# Fitting a nanobody to a bacterial dienelactone hydrolase

This site on a bacterial dienelactone hydrolase mixes aromatic and other nonpolar side chains with amides and charges of both signs. A binder has to cover the nonpolar surface while finding partners for the polar groups it shuts off from water.

Target sequence: MLRTTILAILFVAHSLTLSAEWITEQVPYQLNGTQFEGQLIYQASKQSLPAILMVPNWMGPTENATQKAKMIAQKGFAVFIADMYGIDIRPQNTQESAAAAGSVRADRPLMRARAQKAVDVLHQLADKHPINPDKTLSIGFCFGGGTVLELARSGTDSVQGVISFHGNLDTPNPSDAEQIKVPVLVLHGADDPYVPKAQIDDFFAEMQGAQVDFQFIAFGGAVHSFTNPEAQSEGARYHERSAKRSFAIMDDFAAEVLDL

Starting nanobody: EVKLVESGGGLVQPGGSLRLSCAASGSSFLLVLMGWYRQTPGKQRDLVADISDSGYTEYGDSVKGRFTISRDNTKNTVYLQMNSLKPEDTAVYYCYGYTMSGEKYWGQGTQVTVSS

Predicted complex (target, then binder):
């Protein structure tokens, strides 16, 4: 009698767990005649989800980016992976990645326009998906970190905050920080060999001079790409403790700026 | 501001060897990619070889098996060992590098002449 009741409860519990569904959708869009393809990722929900625009590292929208987006989405976000390059540009090595990222960074108005377009597309997806466009965060990694800082510098209010993970801090137009309307969070590897101290000093002067609501957190012992489990080089390397801390800090920031 | 300084070019006989080096200076930060292009008069620069800061290499087809690229990250320096040199290898050899932000830098070039 008692064995049959326990078995039925276990089967029901496992069935409900196994019915949780990932929604993953490729999302084509255009800007100024260029074709893009982003990716929407969330777990099926009856409630409206807060949204994250995720700008990937300079490899673009890869399987690595998808796995990072899934880790974030399971926290209760709808995540949209931006395509900063267009469908015809998918870097396959370091040289191609550097050239693609450098081309976009050399044209900051284009960089900002593409980041803003990705936000607009994410918000339009609310018509068919359980996404709350009024609760949107933009985050980015490496190249994507610099991208979301440029998005903030554009003066957009389409997002409620931006987070840069181990990213470029520099801008050719530091006075544009006067346009920033949203909180800025920078999560930095203290030992990052690609971001010189002078760039950090210039970033502080930029943010302070424009009275930006910003936080800068440096993780001792972490280098570039400390959130990427596949990073294994001397200058770009996974650091598990810093990665976990950085995502915990992201959770607190998101709860505050999105009223969660 | 990155400055790339080449050395080691010169005149060599066919079948001979040269070793080029290129040091990055004017910055404390690591270049993600360093390498060499070469140019003959009236032509575009062609990839010779490059090497990432993690040691991943790429070679132009015409130099595979004859040239070897290496780097010392502690000195931000790249080396090109050129063996079995041919008259067709005669060119100006340019060091280049990429930053993690995708900025490209070029050296001033060093002449390599393969002639008997």
């Amino acid at each position: 009698m008692l064995r049959t009741t326990i078995l039925a409860i276990l089967f029901v519990a496992h069935s409900l767990t196994l019915s949780a569904e990932w929604i993953t959708e490729q999302v084509p869009y255009q800007l100024n005649g260029t074709q893009f393809e982003g990716q929407l990722i969330y777990q099926a929900s009856k409630q409206s989800l807060p949204a994250i625009l995720m700008v990937p590292n300079w490899m673009g929208p890869t399987e690595n980016a998808t796995q990072k987006a899934k880790m974030i989405a399971q926290k209760g976000f709808a995540v949209f992976i931006a395509d900063m390059y267009g469908i015809d540009i998918r870097p396959q090595n370091t040289q191609e990645s550097a050239a693609a990222a450098g081309s976009v960074r050399a044209d900051r108005p284009l960089m900002r326009a593409r980041a803003q377009k990705a936000v607009d597309v994410l918000h339009q997806l609310a018509d068919k998906h359980p996404i709350n466009p009024d609760k949107t965060l933009s985050i980015g990694f490496c190249f994507g970190g610099g991208t979301v800082l440029e998005l903030a510098r554009s003066g957009t209010d389409s997002v409620q905050g931006v987070i840069s993970f181990h990213g470029n801090l520099d801008t050719p137009n530091p006075s544009d920080a006067e346009q920033i309307k949203v909180p800025v969070l920078v999560l930095h590897g203290a030992d990052d060999p690609y971001v010189p101290k002078a760039q950090i000093d210039d970033f502080f002067a930029e943010m302070q001079g424009a009275q930006v609501d910003f936080q800068f957190i440096a993780f001792g012992g972490a280098v570039h790409s400390f959130t990427n489990p596949e990073a294994q080089s001397e200058g770009a390397r996974y650091h598990e403790r810093s990665a976990k801390r950085s995502f915990a800090i992201m959770d607190d920031f998101a709860a505050e700026v999105l009223d969660l | 501001e990155v400055k790339l300084v080449e050395s080691g070019g010169g005149l060599v006989q066919p079948g001979g060897s040269l070793r080029l080096s290129c040091a990055a200076s004017g910055s404390s930060f690591l270049l993600v990619l360093m390498g060499w292009y070469r140019q003959t008069p009236g032509k575009q620069r062609d990839l010779v070889a490059d090497i990432s800061d993690s040691g991943y290499t790429e070679y132009g087809d015409s130099v595979k098996g004859r040239f070897t690229i290496s780097r010392d990250n502690t000195k931000n320096t790249v080396y090109l060992q050129m063996n079995s040199l041919k008259p067709e290898d005669t060119a100006v050899y340019y060091c280049y590098g990429y930053t993690m932000s995708g900025e490209k830098y070029w050296g001033q070039g060093t002449q390599v002449t393969v002639s008997s």

All structures and binding effects here are predicted by computation, and none is measured. Residues are numbered sequentially along each chain, without an antibody numbering scheme. Every swap is in the binder, and each candidate is built from and compared with the current lead, initially the starting nanobody.

## CDR3 and the cleft

Problem: Is S28N with S101F bad news for predicted binding?

Solution: No, good news: predicted binding rises, and both swaps enter the current lead. Binder Ser101 lay against target Arg105 and made a backbone hydrogen bond to it. Phe101 instead sits among target Cys142, Gly167, Asn168, Tyr194, Val195 and His224, while binder Glu103 gains a salt bridge to Arg105. CDR1 position 28 has no steady contact before or after, so the ring filling this cleft is the likelier cause.

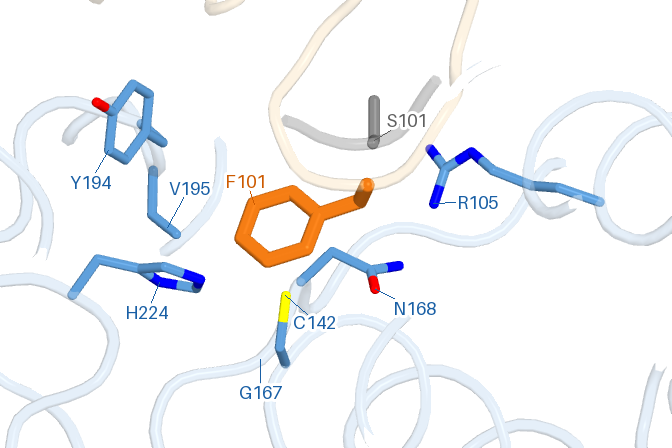
S101F, with the old side chain in gray, the new one in orange, and target residues including Arg105, Cys142, Tyr194 and His224 in blue. Only one of the repeated predictions is pictured each time, with dashes for its possible hydrogen bonds; the description keeps to bonds found in a majority of the models.

Problem: Say whether F101E with G102I is predicted to hurt or help binding.

Solution: It hurts badly in the prediction, leaving no reliable pose. Binder Glu101 would bring a charge into the cleft the ring filled, and Ile102 adds bulk where glycine grazed target Trp58 and the helix carrying Arg105. Either could be responsible.

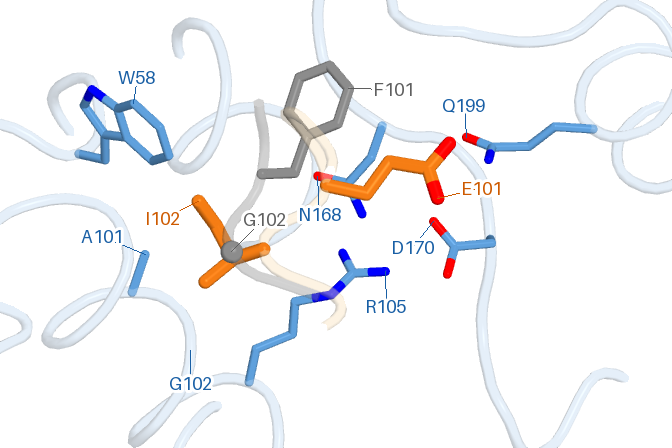
F101E and G102I laid onto the current lead's pose, near target Trp58, Arg105, Asn168 and Asp170.

## CDR1 and CDR3 around target Tyr194

Problem: Assess whether F29Y with V32F damages modelled binding.

Solution: It does; modelled binding suffers greatly, and the complex cannot be placed with confidence. Binder Phe29 rested against target Tyr194 and Pro196, and Val32 against Trp58 and Tyr194. The added hydroxyl or the much larger side chain at 32 may not fit.

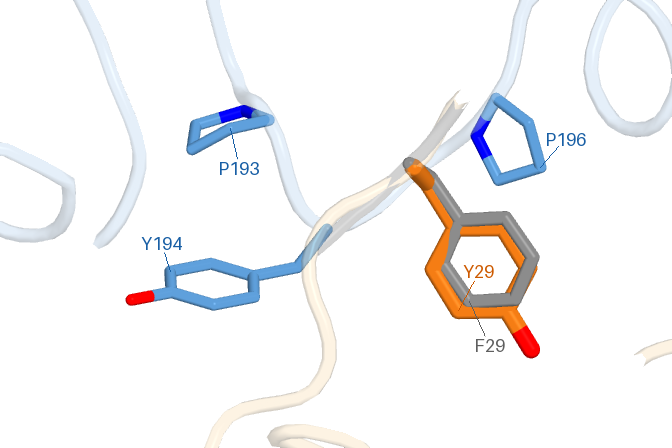
F29Y beside target Pro193, Tyr194 and Pro196.

Problem: If Y98F and F101D went into the binder, would the predicted complex be more or less stable?

Solution: Much less stable in the model, with no dependable pose. Binder Tyr98, which touched target Ala98, loses only a hydroxyl. Trading the cleft-filling ring for a short carboxylate, costly to pull from water, looks like the larger disruption.

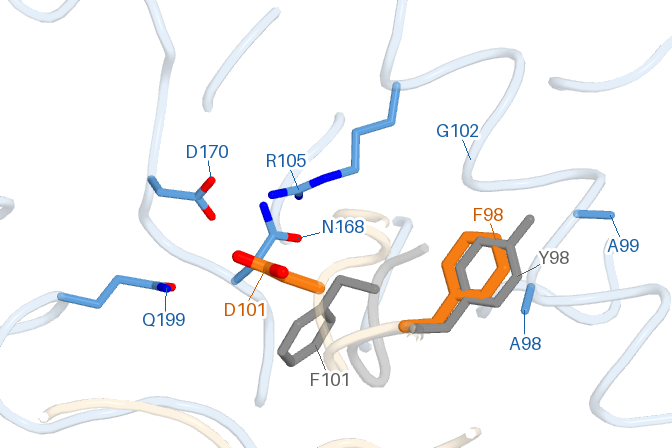
F101D and Y98F laid onto the current lead's pose, near target Ala98, Arg105 and Asp170.

Problem: Tag the predicted binding of L30T with F101D as better, worse or tied.

Solution: Far worse, and the predicted pose is uncertain. Binder Leu30 covered target Pro193 and Tyr194 and shared a backbone hydrogen bond with Pro193; threonine offers less nonpolar surface. Still, every candidate so far with an acid at 101 has fared poorly, which casts suspicion on that swap.

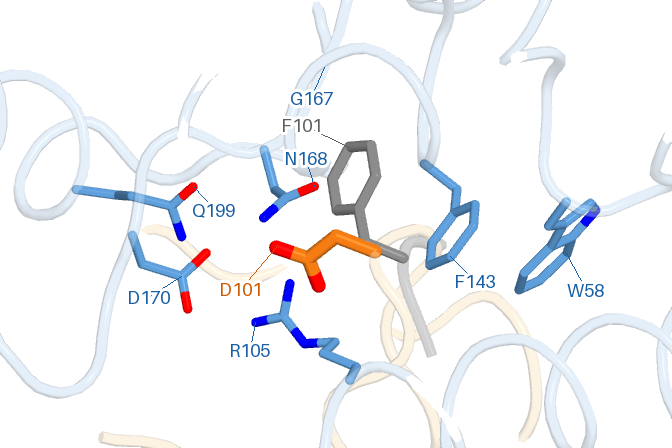
F101D laid onto the current lead's pose, near target Phe143, Asn168 and Asp170.

Problem: Is the F29W and E103I candidate predicted to bind more strongly?

Solution: No, it is predicted to bind more weakly. Binder Trp29 keeps target Pro196 but loses the Tyr194 contact that phenylalanine had. Ile103 only brushes target Arg105, giving up the salt bridge. Removing a like charge near target Asp170 apparently does not repay these losses.

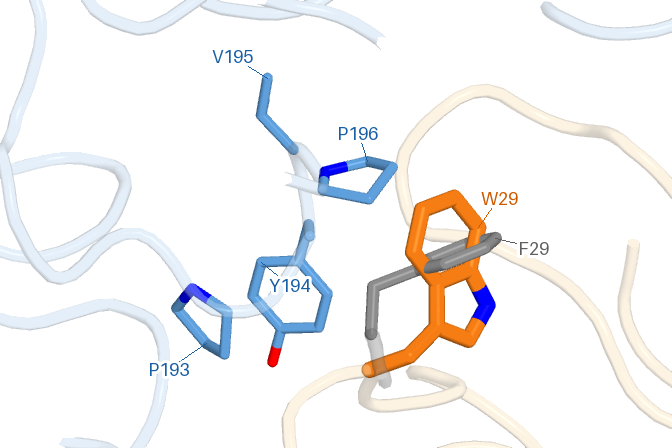
F29W beside target Pro193, Tyr194, Val195 and Pro196.

## The loops beside target Trp58

Problem: Do Y98M, M100T, G102W and E103W spell trouble for predicted binding?

Solution: Yes, predicted binding suffers severely, and no convincing pose emerges. Binder Met100 lay against target Trp58, Tyr194 and His224, and threonine is shorter and more polar. CDR3 also loses its ring at 98 and salt bridge at 103 while taking on bulky tryptophans, so no single cause stands out.

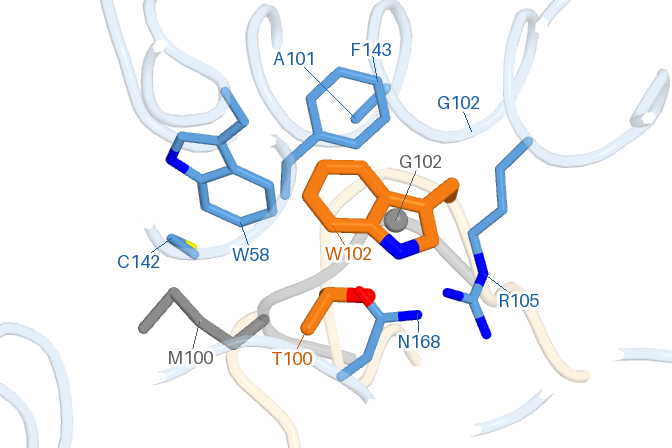
G102W and M100T laid onto the current lead's pose, near target Trp58, Arg105 and Cys142.

Problem: Say whether F29S with M100P should hurt or help in the model.

Solution: It helps predicted binding, and this candidate becomes the current lead. Binder Pro100 keeps methionine's contacts with target Trp58, Tyr194 and His224, and its ring may stiffen CDR3 in a useful shape. Ser29 gives up target Tyr194 and Pro196 and only skims Pro193, while binder Leu33 and Ser52 gain contact with target Thr94. Proline is a plausible contributor, though neither swap is tested alone.

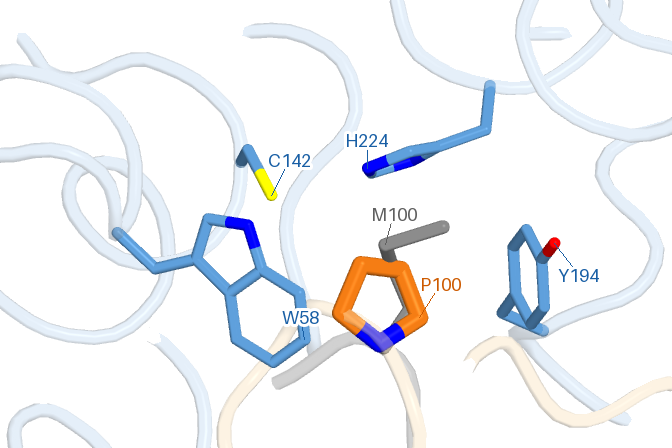
M100P among target Trp58, Cys142, Tyr194 and His224.

Problem: Assess whether S29W, L31H, V32G and G102S together damage predicted binding.

Solution: They do; predicted binding falls steeply, without a trustworthy pose. Binder positions 29, 31 and 102 touched the target only lightly, but Val32 lay against target Trp58 and Tyr194. Glycine removes that side chain and may loosen CDR1, one possible explanation among several.

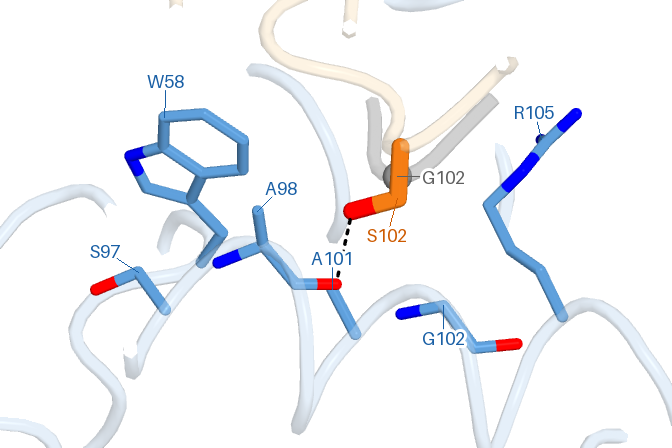
G102S beside target Trp58, Ala98, Ala101 and Arg105.

Problem: With N28S and P100N, would the modelled complex be more or less stable?

Solution: Far less stable in the model, with its pose unresolved. Binder Asn28 now touches target Pro196 in the current lead, so shortening it may cost something. Asn100 would put a polar amide among the target rings of Trp58, Tyr194 and His224, where nonpolar methionine and proline both fitted.

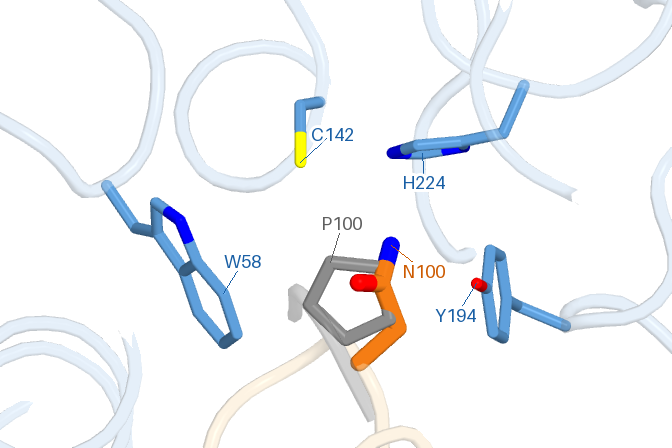
P100N among target Trp58, Cys142, Tyr194 and His224.

## CDR2, the Gln95 helix and neighboring contacts

Problem: Tag the L30G, L33I, E58D and P100V candidate as predicted better, worse or tied.

Solution: Far worse in the prediction. Binder Gly30 loses target Pro193 and only grazes Tyr194, and the shorter Asp58 hardly reaches target Gln95, which glutamate lay against. Ile33 and Val100 keep their predecessors' partners. The thinner contacts may explain the drop, though lost rigidity at 30 and 100 could contribute.

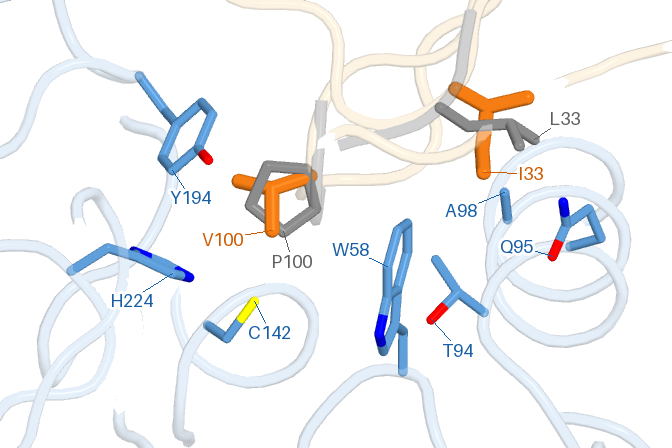
P100V and L33I with target Trp58, Thr94, Gln95, Tyr194 and His224.

Problem: Is E58N with F101N predicted to strengthen binding?

Solution: No, predicted binding is much weaker, and no pose is credible. Binder position 58 shortens beside target Gln95, and the ring at 101 leaves the cleft. Asparagine is neutral, suggesting that lost nonpolar bulk at 101 could matter even without an added charge.

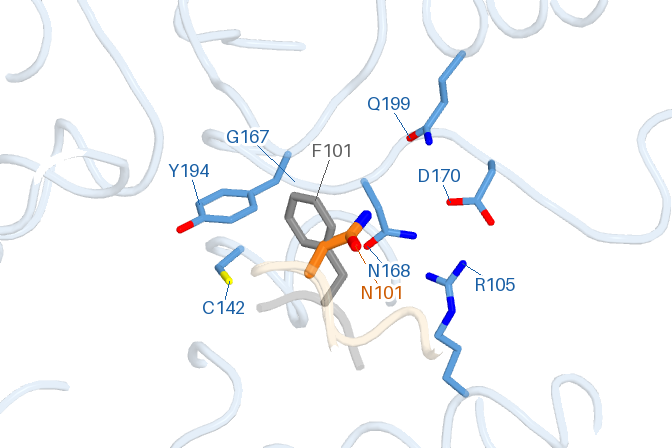
F101N laid onto the current lead's pose, near target Cys142, Asn168 and Tyr194.

Problem: Is Y56N with G102A bad news for modelled binding?

Solution: No, modelled binding rises, and both swaps join the current lead. Binder Tyr56 leaned on target Asn93, whereas Asn56 hydrogen-bonds to target Gln95, including through backbone. Binder Ala102 turns glycine's glancing touches into firm contact with target Trp58 and Ala101. Polar pairing and a well-placed methyl may both help, and the gain comes despite binder Glu103 losing its salt bridge.

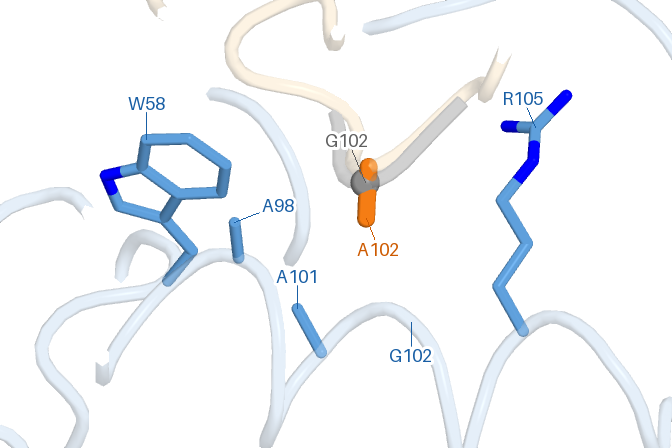
G102A beside target Trp58, Ala98, Ala101 and Arg105.

Problem: Say whether L33I with D50R hurts or helps predicted binding.

Solution: It hurts predicted binding greatly. Binder Ile33 still meets target Thr94 and Gln95, and Arg50 hydrogen-bonds to Gln95 as aspartate did. Only binder Glu58's contact with Gln95 disappears, so the contacts explain little of so large a drop.

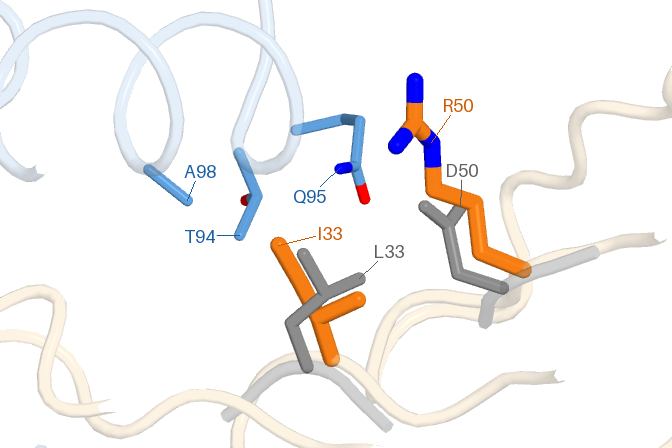
L33I and D50R beside target Thr94, Gln95 and Ala98.

Problem: Assess whether S52N with A102P damages computed binding.

Solution: It does; computed binding suffers. Binder Asn52 adds a hydrogen bond to target Thr94, and Pro102 reaches more of the target helix, with a backbone hydrogen bond to Arg105. Even Glu103's salt bridge returns. But binder Val32 leaves Thr94 and Asn56 loses its backbone bond to Gln95, so the larger side chains may shift the binder from a better seat.

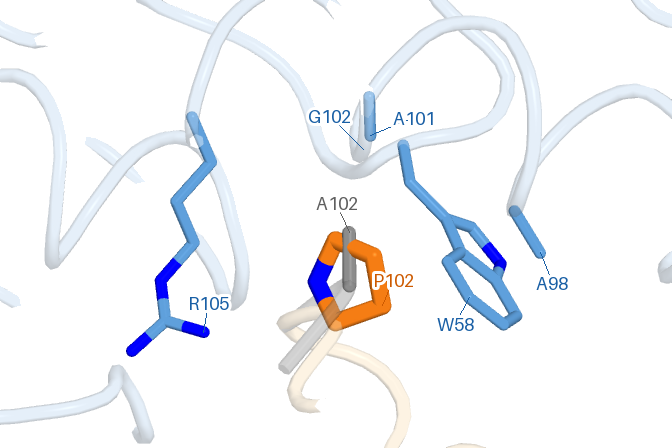
A102P beside target Trp58, Ala98, Ala101, Gly102 and Arg105.

## The rim at target Pro193 and Glu234

Problem: If S29F, L30R, S52A and S54D went in, would the predicted complex be more or less stable?

Solution: More stable in the model, and the current lead takes all these swaps. Binder Phe29 recovers target Tyr194 and Pro196, which serine missed. Arg30 keeps leucine's contacts with Pro193 and Tyr194, forms a backbone hydrogen bond with Pro193, and adds a salt bridge to target Glu234. Its long chain and charged tip suit this mixed rim. Ala52 stays against target Thr94, which Asp54 just brushes. The CDR1 swaps are the likelier contributors, but none is isolated.

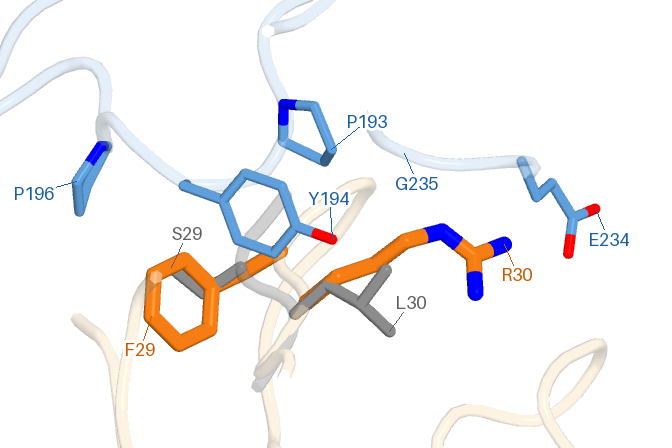
L30R and S29F with target Pro193, Tyr194, Pro196 and Glu234.

Problem: Tag R30K, Y98F, P100F and A102Y together as predicted better, worse or tied.

Solution: Far worse, with no reliable predicted pose. Binder Lys30 keeps the positive charge and Phe98 keeps its ring. Large aromatics replacing Pro100 and Ala102, both already against target Trp58, seem the likelier problem, perhaps through crowding.

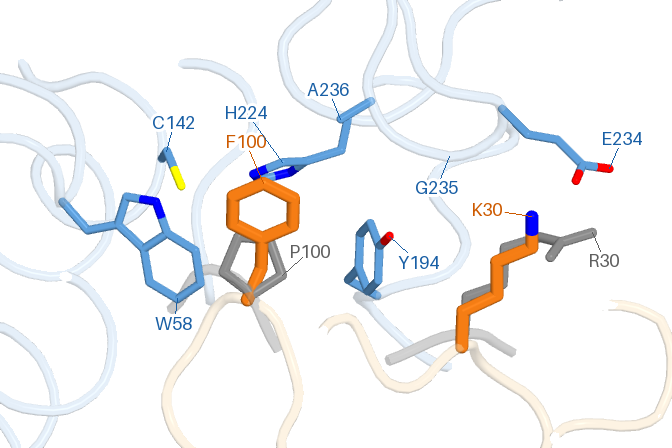
P100F and R30K with target Trp58, Cys142, Tyr194, His224 and Glu234.

## What this target asks of a binder

The best design overall carries S28N, L30R, S52A, S54D, Y56N, M100P, S101F and G102A, with Phe29 restored. Its modelled interface is confident, and it is predicted to bind far better than the start.

Final sequence: EVKLVESGGGLVQPGGSLRLSCAASGSNFRLVLMGWYRQTPGKQRDLVADIADDGNTEYGDSVKGRFTISRDNTKNTVYLQMNSLKPEDTAVYYCYGYTPFAEKYWGQGTQVTVSS

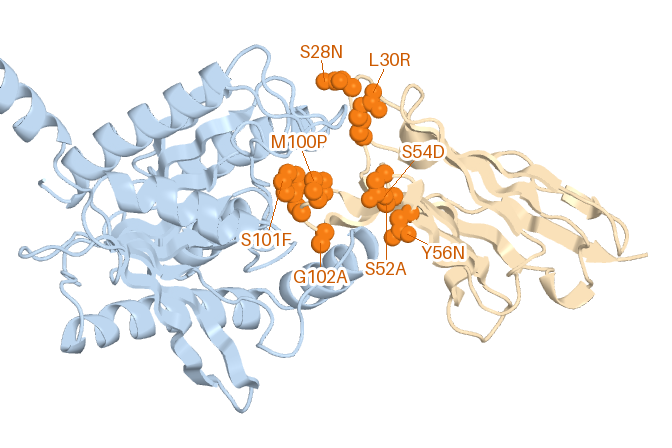
The final complex, with the target in pale blue, the binder in pale orange and side chains that differ from the start as orange spheres.

In CDR3, the predictions favor phenylalanine at 101 to fill the cleft by target Cys142, Tyr194 and His224, flanked by compact, nonpolar Pro100 and Ala102 against target Trp58. Binder Glu103 stays beside target Arg105 and hydrogen-bonds to Gln199, though its salt bridge appears dispensable.

In CDR1, they favor Arg30 spanning target Pro193 and Glu234, with Val32 against Trp58 and Thr94. Phe29 covers target Tyr194 and Pro196, although serine is tolerated there. Around the target's helix, they favor a small residue at 52 by Thr94, hydrogen bonds from Asp50 and Asn56 to Gln95, and Leu33 and Glu58 alongside.

The predictions argue against acids or asparagine in place of binder Phe101, polar or aromatic side chains at 100, anything larger than alanine at 102, and glycine at 30 or 32. Because every candidate combines swaps, these preferences remain inferences, and extra contacts alone do not guarantee better predicted binding.